Tuning a two-helix minibinder against an Aliidongia membrane protein

The starting design was a 69-residue minibinder that laid two helices across helices and strands of an Aliidongia membrane protein, or possibly one domain of it. All structures here were modeled, and the effects on binding are computed estimates that have not been tested experimentally.

Target: MIAKFWKTFVAGLVLAVASTGAYAQVQQMGATPKPDDLIKALKPDAGAPGALSVRGIRVLNATPGGATAAAHPSAVALDVKFALGSADLTDAARQTIGQLAKAIKSDQLAPYRFQLSGHTDSTGKPDANMELSQRRAEAVKAYLVDNLGVAADRLQAVGRGQEEPLDPAHPESGVNRRVQVAILGAK

Starting binder: NPRLRRQIRYAILRLILQFRRFIRHVRKAARKGGGPGAKKDIADLKSDIRDMRETIAELRAIIAALAAQ

Co-folded model of the target and the binder:
Amino acid sequence: MIAKFWKTFVAGLVLAVASTGAYAQVQQMGATPKPDDLIKALKPDAGAPGALSVRGIRVLNATPGGATAAAHPSAVALDVKFALGSADLTDAARQTIGQLAKAIKSDQLAPYRFQLSGHTDSTGKPDANMELSQRRAEAVKAYLVDNLGVAADRLQAVGRGQEEPLDPAHPESGVNRRVQVAILGAK
Amino acid sequence: NPRLRRQIRYAILRLILQFRRFIRHVRKAARKGGGPGAKKDIADLKSDIRDMRETIAELRAIIAALAAQ
């Protein structure tokens, strides 16, 4: 009974989050996002209706339903530049991460923890891309913590490899190479 | 179930990378021997341990789900 309920509950939740609708709710924030735009995109949207268009970003309609169930559909895709096949941060990546740090350290986001997920395109071997994406997510976390003063316990770094393309129709596209930021909940 | 087996492989990879980071931080803290930044070094180690514990909990859940099939 409990195992069947858990399997059905987990499968339903993963399907709802991992569906094409979940990818359509990810806000793309180029290489130079403003901290205020990041704050608005990441802040939990407790039942607010409508979509808001932000610089180079499409914000889809808020998920209808309870605030706790829909509190985490908001994700921001950042164009964090890495050297080819590397987790070494470029100067452009450091600037992008700097804007994220300003948002994370703001009073509005201070109560929250965040997941940093690394994503690759479909070129290369899947297990190598999983390792690379994990190392890239960890490099972003390390820079936020060591250089920009973000508390380490506010951040979780995970690699997703090529398994969650932003554009599933073009899995080799560079748009899939990104770092996503999403709320994990309160500290 | 090939999905669960992939999830196990990826969680193990993540744990290995988390452990390597933890070891680097332990070596860094040991070389400094305290002083300025010691509180941050301890906080970083605590965060590393929490990350590994969360990944181990995930692994246990996936293994339990696989065994229930």

On the binder's first helix, Y10, L13, R14 and L17 covered a patch around the target's M130 and Q134, flanked by salt bridges from R9 to target D127 and from R21 to target E138. On the second, K40 and D51 paired with target D146 and K141, S47 rested on target A152, and E54 hydrogen-bonded to target Q156. Each mutant was made from the running best and compared with it, and all mutations refer to the binder.

L13→I + D44→N came out far ahead in the prediction. In the first helix, isoleucine kept leucine's packing on target M130 and E131 and added D127. In the second, D44 had sat near the target's equally negative D146, whereas neutral asparagine only brushed V145 and A152. Binder R14 also gained packing on M130 and hydrogen bonds to Q134 and the G159 backbone. Better fit and less repulsion could both have contributed. This became the running best.

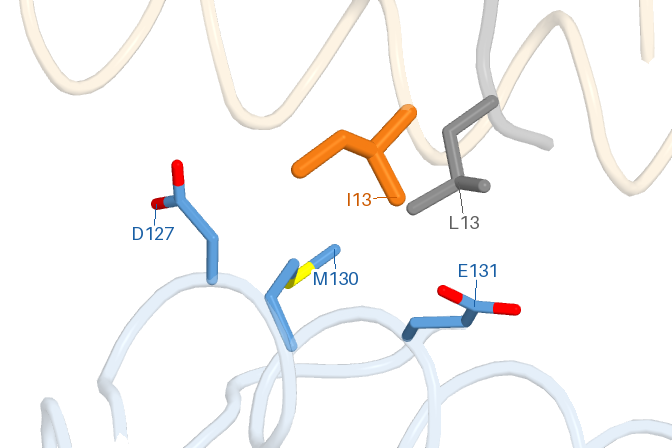
L13→I beside target D127, M130 and E131, with the old side chain gray, the new one orange and target residues blue. In every panel, a dashed line is a polar contact in that particular model; some don't hold up in repeat predictions, and the text doesn't count them.

Y10→N + I62→L was predicted to improve binding, and both mutations were kept. Tyrosine had packed on target M130 and E163 and hydrogen-bonded to the latter, while the smaller asparagine kept only M130. Position 62, in the second helix, had no lasting target contact either way. The contacts did not explain the gain.

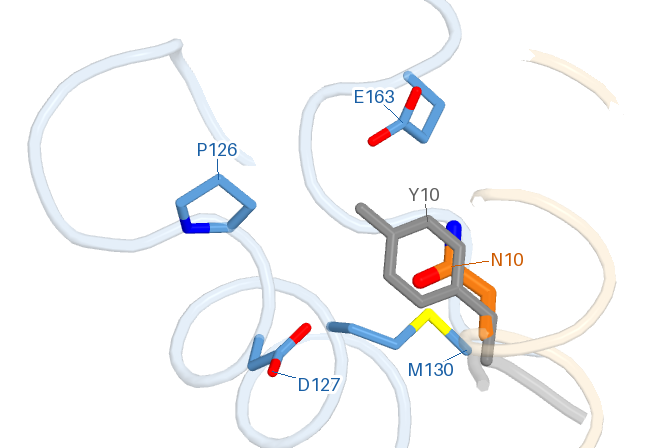
Y10→N with target P126, D127, M130 and E163.

R3→K + N10→S was expected to hurt badly. The model could no longer place the binder reliably, leaving no new contacts to read. R3 had made no regular contact, while N10 had leaned on target M130. Serine may have been too short there, although the lysine could not be cleared of blame.

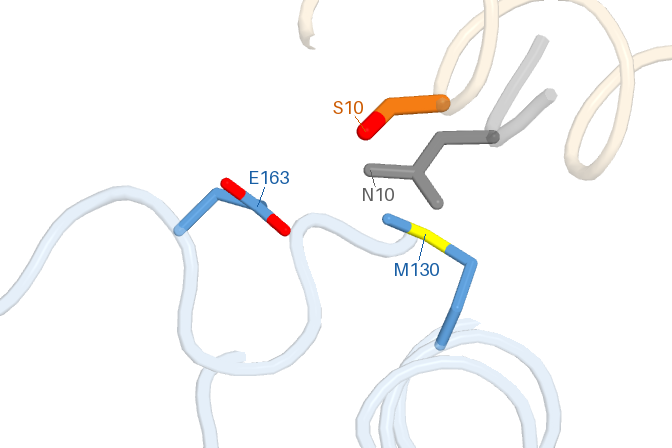
N10→S near target M130 and E163.

E58→D, on its own, was predicted to impair binding severely. This second-helix glutamate had only grazed target R160, yet shortening it by one carbon left the docking uncertain. Aspartate keeps the charge but has less reach and suits helices less well. Either might have mattered, since so faint a contact hardly explained the loss.

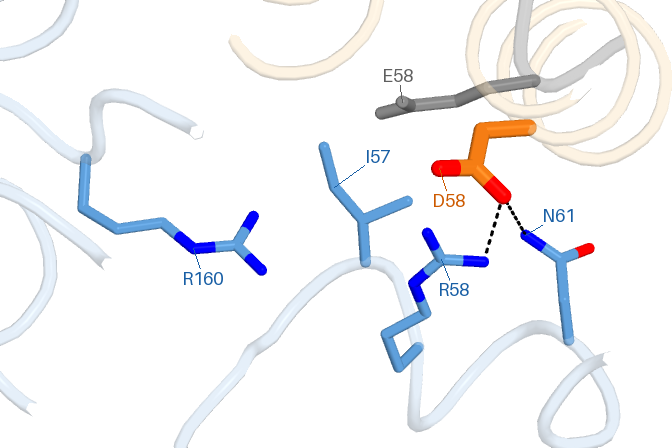
E58→D with the target's I57, R58, N61 and R160.

R14→K + Q18→R fell far behind in the prediction. Binder R14 had packed on target M130, Q134 and V158 and hydrogen-bonded to Q134 and the G159 backbone, despite the positive R160 nearby. Q18, a turn along, had lightly touched Q134, E138 and A157. The mutant had no dependable binding position. Lysine lacks arginine's flat, multi-donor tip, a plausible cause, though the extra bulk and charge at 18 were another.

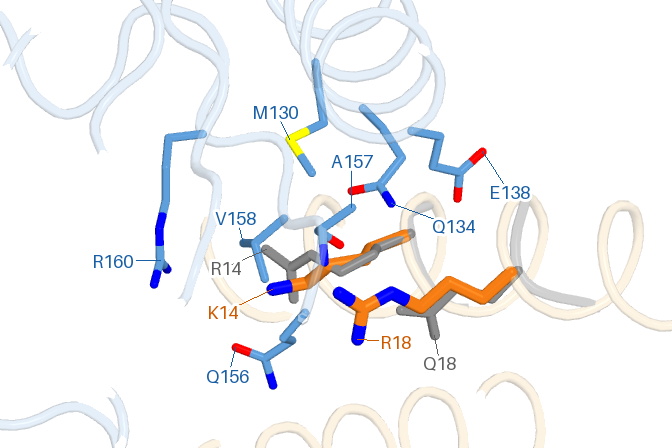
R14→K + Q18→R overlaid on the earlier pose, near target M130, Q134, E138, V158 and R160.

For R6→K + R14→Y + K40→Y, the prediction was of serious harm, with no convincing complex. Besides replacing R14, it altered R6, which had bridged to target D127 and packed on E163, and removed K40's salt bridge to target D146. Tyrosine cannot supply a positive charge, but the loss could not be assigned to any one site.

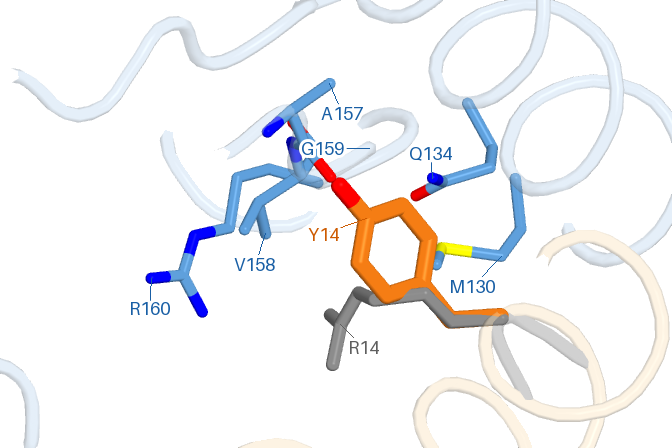
R14→Y overlaid on the earlier pose, among target M130, Q134, V158, G159 and R160.

I16→R was expected to help and joined the running best. Neither side chain held a steady target contact from this first-helix position. Arginine might have offered longer-range attraction to acidic target residues such as E131, or simply suited an exposed site better, but no direct interaction accounted for the result.

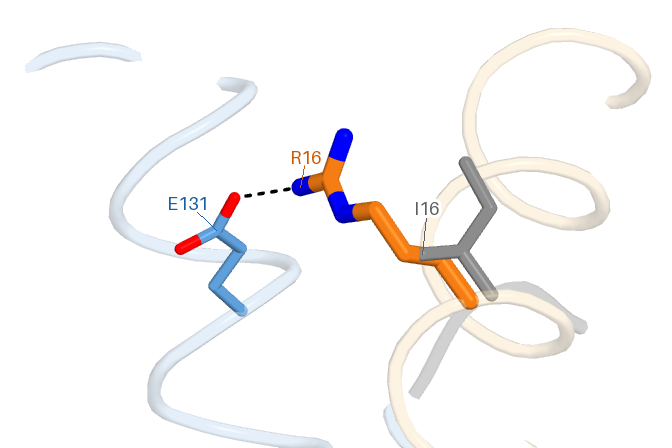
I16→R and target E131.

N10→W + A43→V + D51→S came out well behind in the prediction, and its placement was unresolved. Tryptophan was much bulkier than the asparagine on target M130, valine put a branched side chain where alanine had just reached target A152, and serine gave up the salt bridge to target K141. Any could have been costly, although tyrosine had already shown that position 10 could hold a ring.

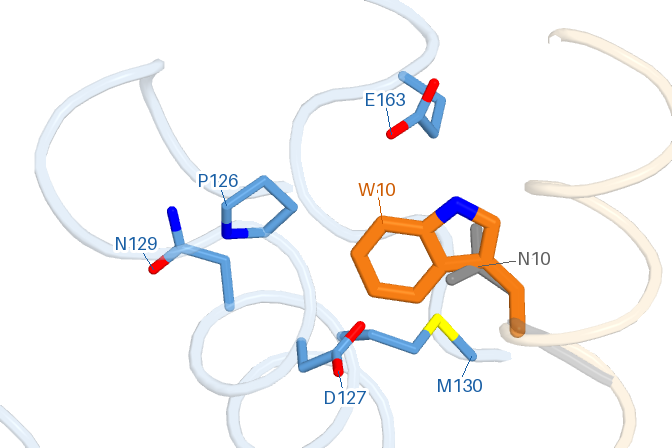
N10→W overlaid on the earlier pose, with target P126, D127, N129, M130 and E163.

N10→S + K40→R was predicted to be very harmful. Serine still packed on target M130. However, K40 had packed on target V145 and engaged D146 through both a salt bridge and a backbone hydrogen bond, whereas arginine merely skimmed V145. Binder R6 also switched its salt bridge from D127 to E163, and R14 lost its M130 packing and Q134 hydrogen bond. Keeping the charge at 40 had not preserved the contacts, though serine, present in an earlier large loss, remained a suspect too.

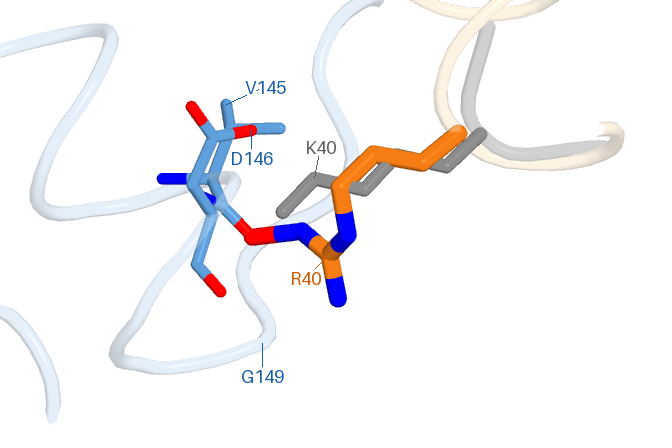
K40→R by target V145, D146 and G149, with the old binder overlaid on the new pose.

With I13→H + E58→K, binding was expected to suffer greatly, and no trustworthy arrangement emerged. Isoleucine had fitted against target D127, M130 and E131, where a polar ring may have packed poorly. E58 had no steady contact by then, but reversing its charge could have been unfavorable near target R160.

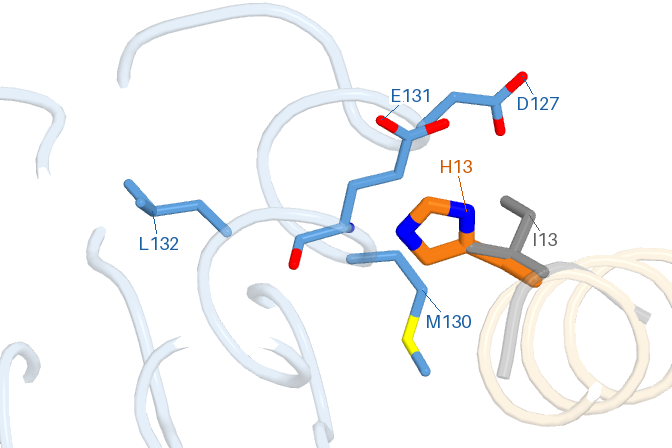
I13→H overlaid on the earlier pose, against target D127, M130, E131 and L132.

F22→Y was predicted to be harmless, leaving binding about the same. Neither ring engaged the target from this spot on the first helix, so the added hydroxyl presumably had little to influence. The running best stayed as it was.

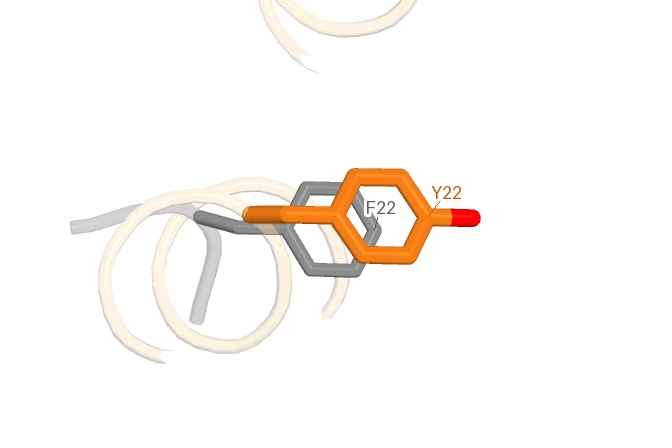
F22→Y, with no target residue close enough to draw.

R14→P + R50→Y landed far behind in the prediction, without a well-defined complex. Proline removed the side chain that packed on target M130 and Q134 and bonded to G159, and it probably distorted the first helix as well. R50, in the second helix, had packed against the target's like-charged R113. Any benefit from removing that repulsion could not be seen here.

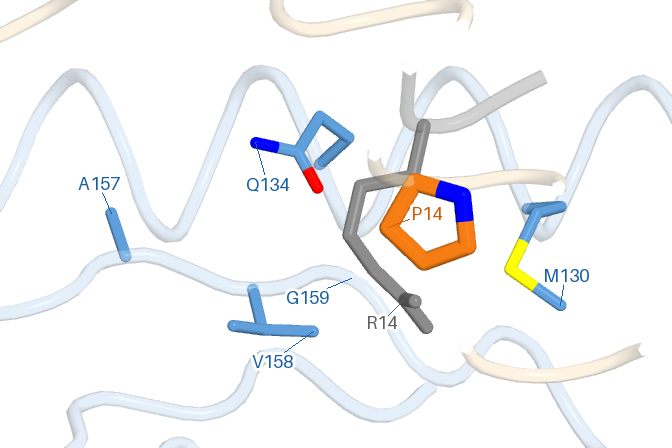
R14→P with target M130, Q134, A157, V158 and G159.

R14→M + E54→R was predicted to impair binding heavily, and the binder again had no reliable position. Methionine could mimic arginine's greasy stem but not its hydrogen bonds to target Q134 and G159. E54 had formed a salt bridge with target R113 and a hydrogen bond with Q156, so arginine there likely turned attraction into repulsion.

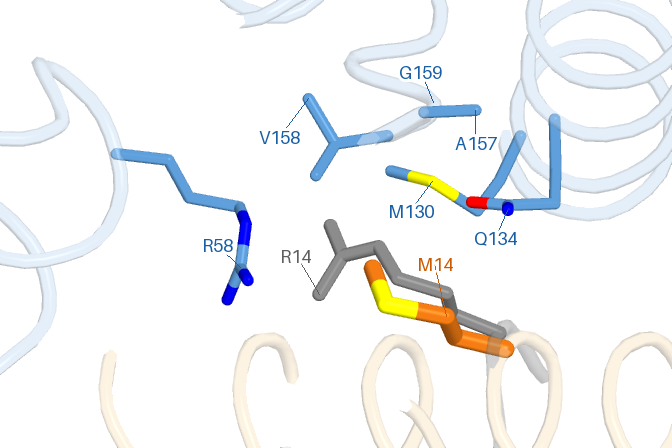
R14→M with the target's R58, M130, Q134, A157, V158 and G159.

N1→S + R21→T + F22→Y came out ahead in the prediction and became the running best. Threonine replaced arginine's packing and salt bridge on target E138 with a hydrogen bond, while binder R14 lost its hydrogen bond to Q134. Position 1, in the terminal loop, and position 22 made no sustained contact. As F22→Y alone had changed little, the other mutations were likelier sources. A short, neutral donor may have suited E138, which lies near the target's positive K141.

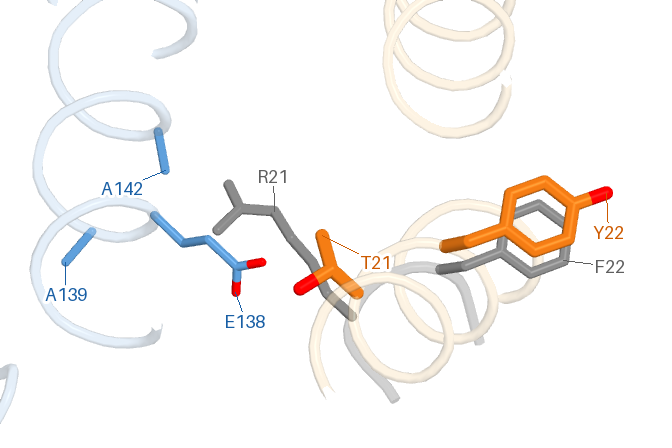
R21→T + F22→Y with target E138, A139 and A142.

T21→I + A43→E was expected to hurt considerably. Isoleucine packed on target E138 but could not hydrogen-bond to it, and glutamate lost alanine's light contact with target A152. The binder shifted: N10 gained a hydrogen bond to E163, but R14 lost its M130 packing and G159 bond, and K40 stopped packing on V145. Either the missing hydroxyl or a new negative charge near the target's acidic residues may have prompted the move.

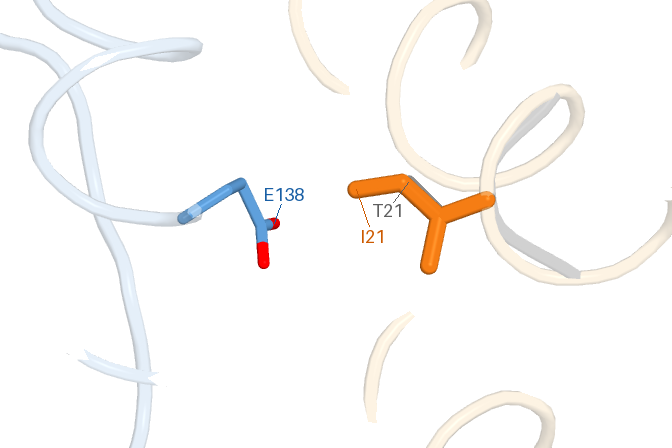
T21→I at target E138, with the old binder overlaid on the new pose.

The best design overall therefore carried N1→S + Y10→N + L13→I + I16→R + R21→T + F22→Y + D44→N + I62→L. It came out far ahead of the start in the prediction, with a confidently modeled interface.

Final binder: SPRLRRQIRNAIIRLRLQFRTYIRHVRKAARKGGGPGAKKDIANLKSDIRDMRETIAELRALIAALAAQ

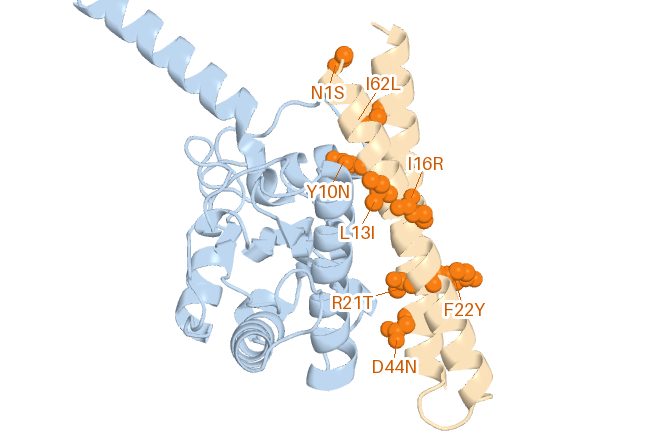
The final complex, with the target pale blue, the binder pale orange and side chains that differ from the start as orange spheres.

On the binder's first helix, the predictions favored aliphatic I13 and L17 against the target's D127–Q134 stretch, N10 on M130, R9 paired with D127, and a small hydrogen-bond donor at 21 for E138. They also favored arginine at 14, packing on M130, Q134 and V158 while bonding to the G159 backbone. Every mutant replacing it was predicted to bind far worse, though each carried other mutations.

On the second helix, they favored K40 for target V145 and D146, small residues at 43 and 47 beside A152, neutral N44, R50 bonding to the D153 and L155 backbone, and acidic D51 and E54 for K141 and Q156. The clearest thing to avoid was aspartate in place of E58. Serine at 10, histidine at 13, arginine at 40 and charge reversals at 54 or 58 also looked unfavorable in the predictions, but were seen only in combination.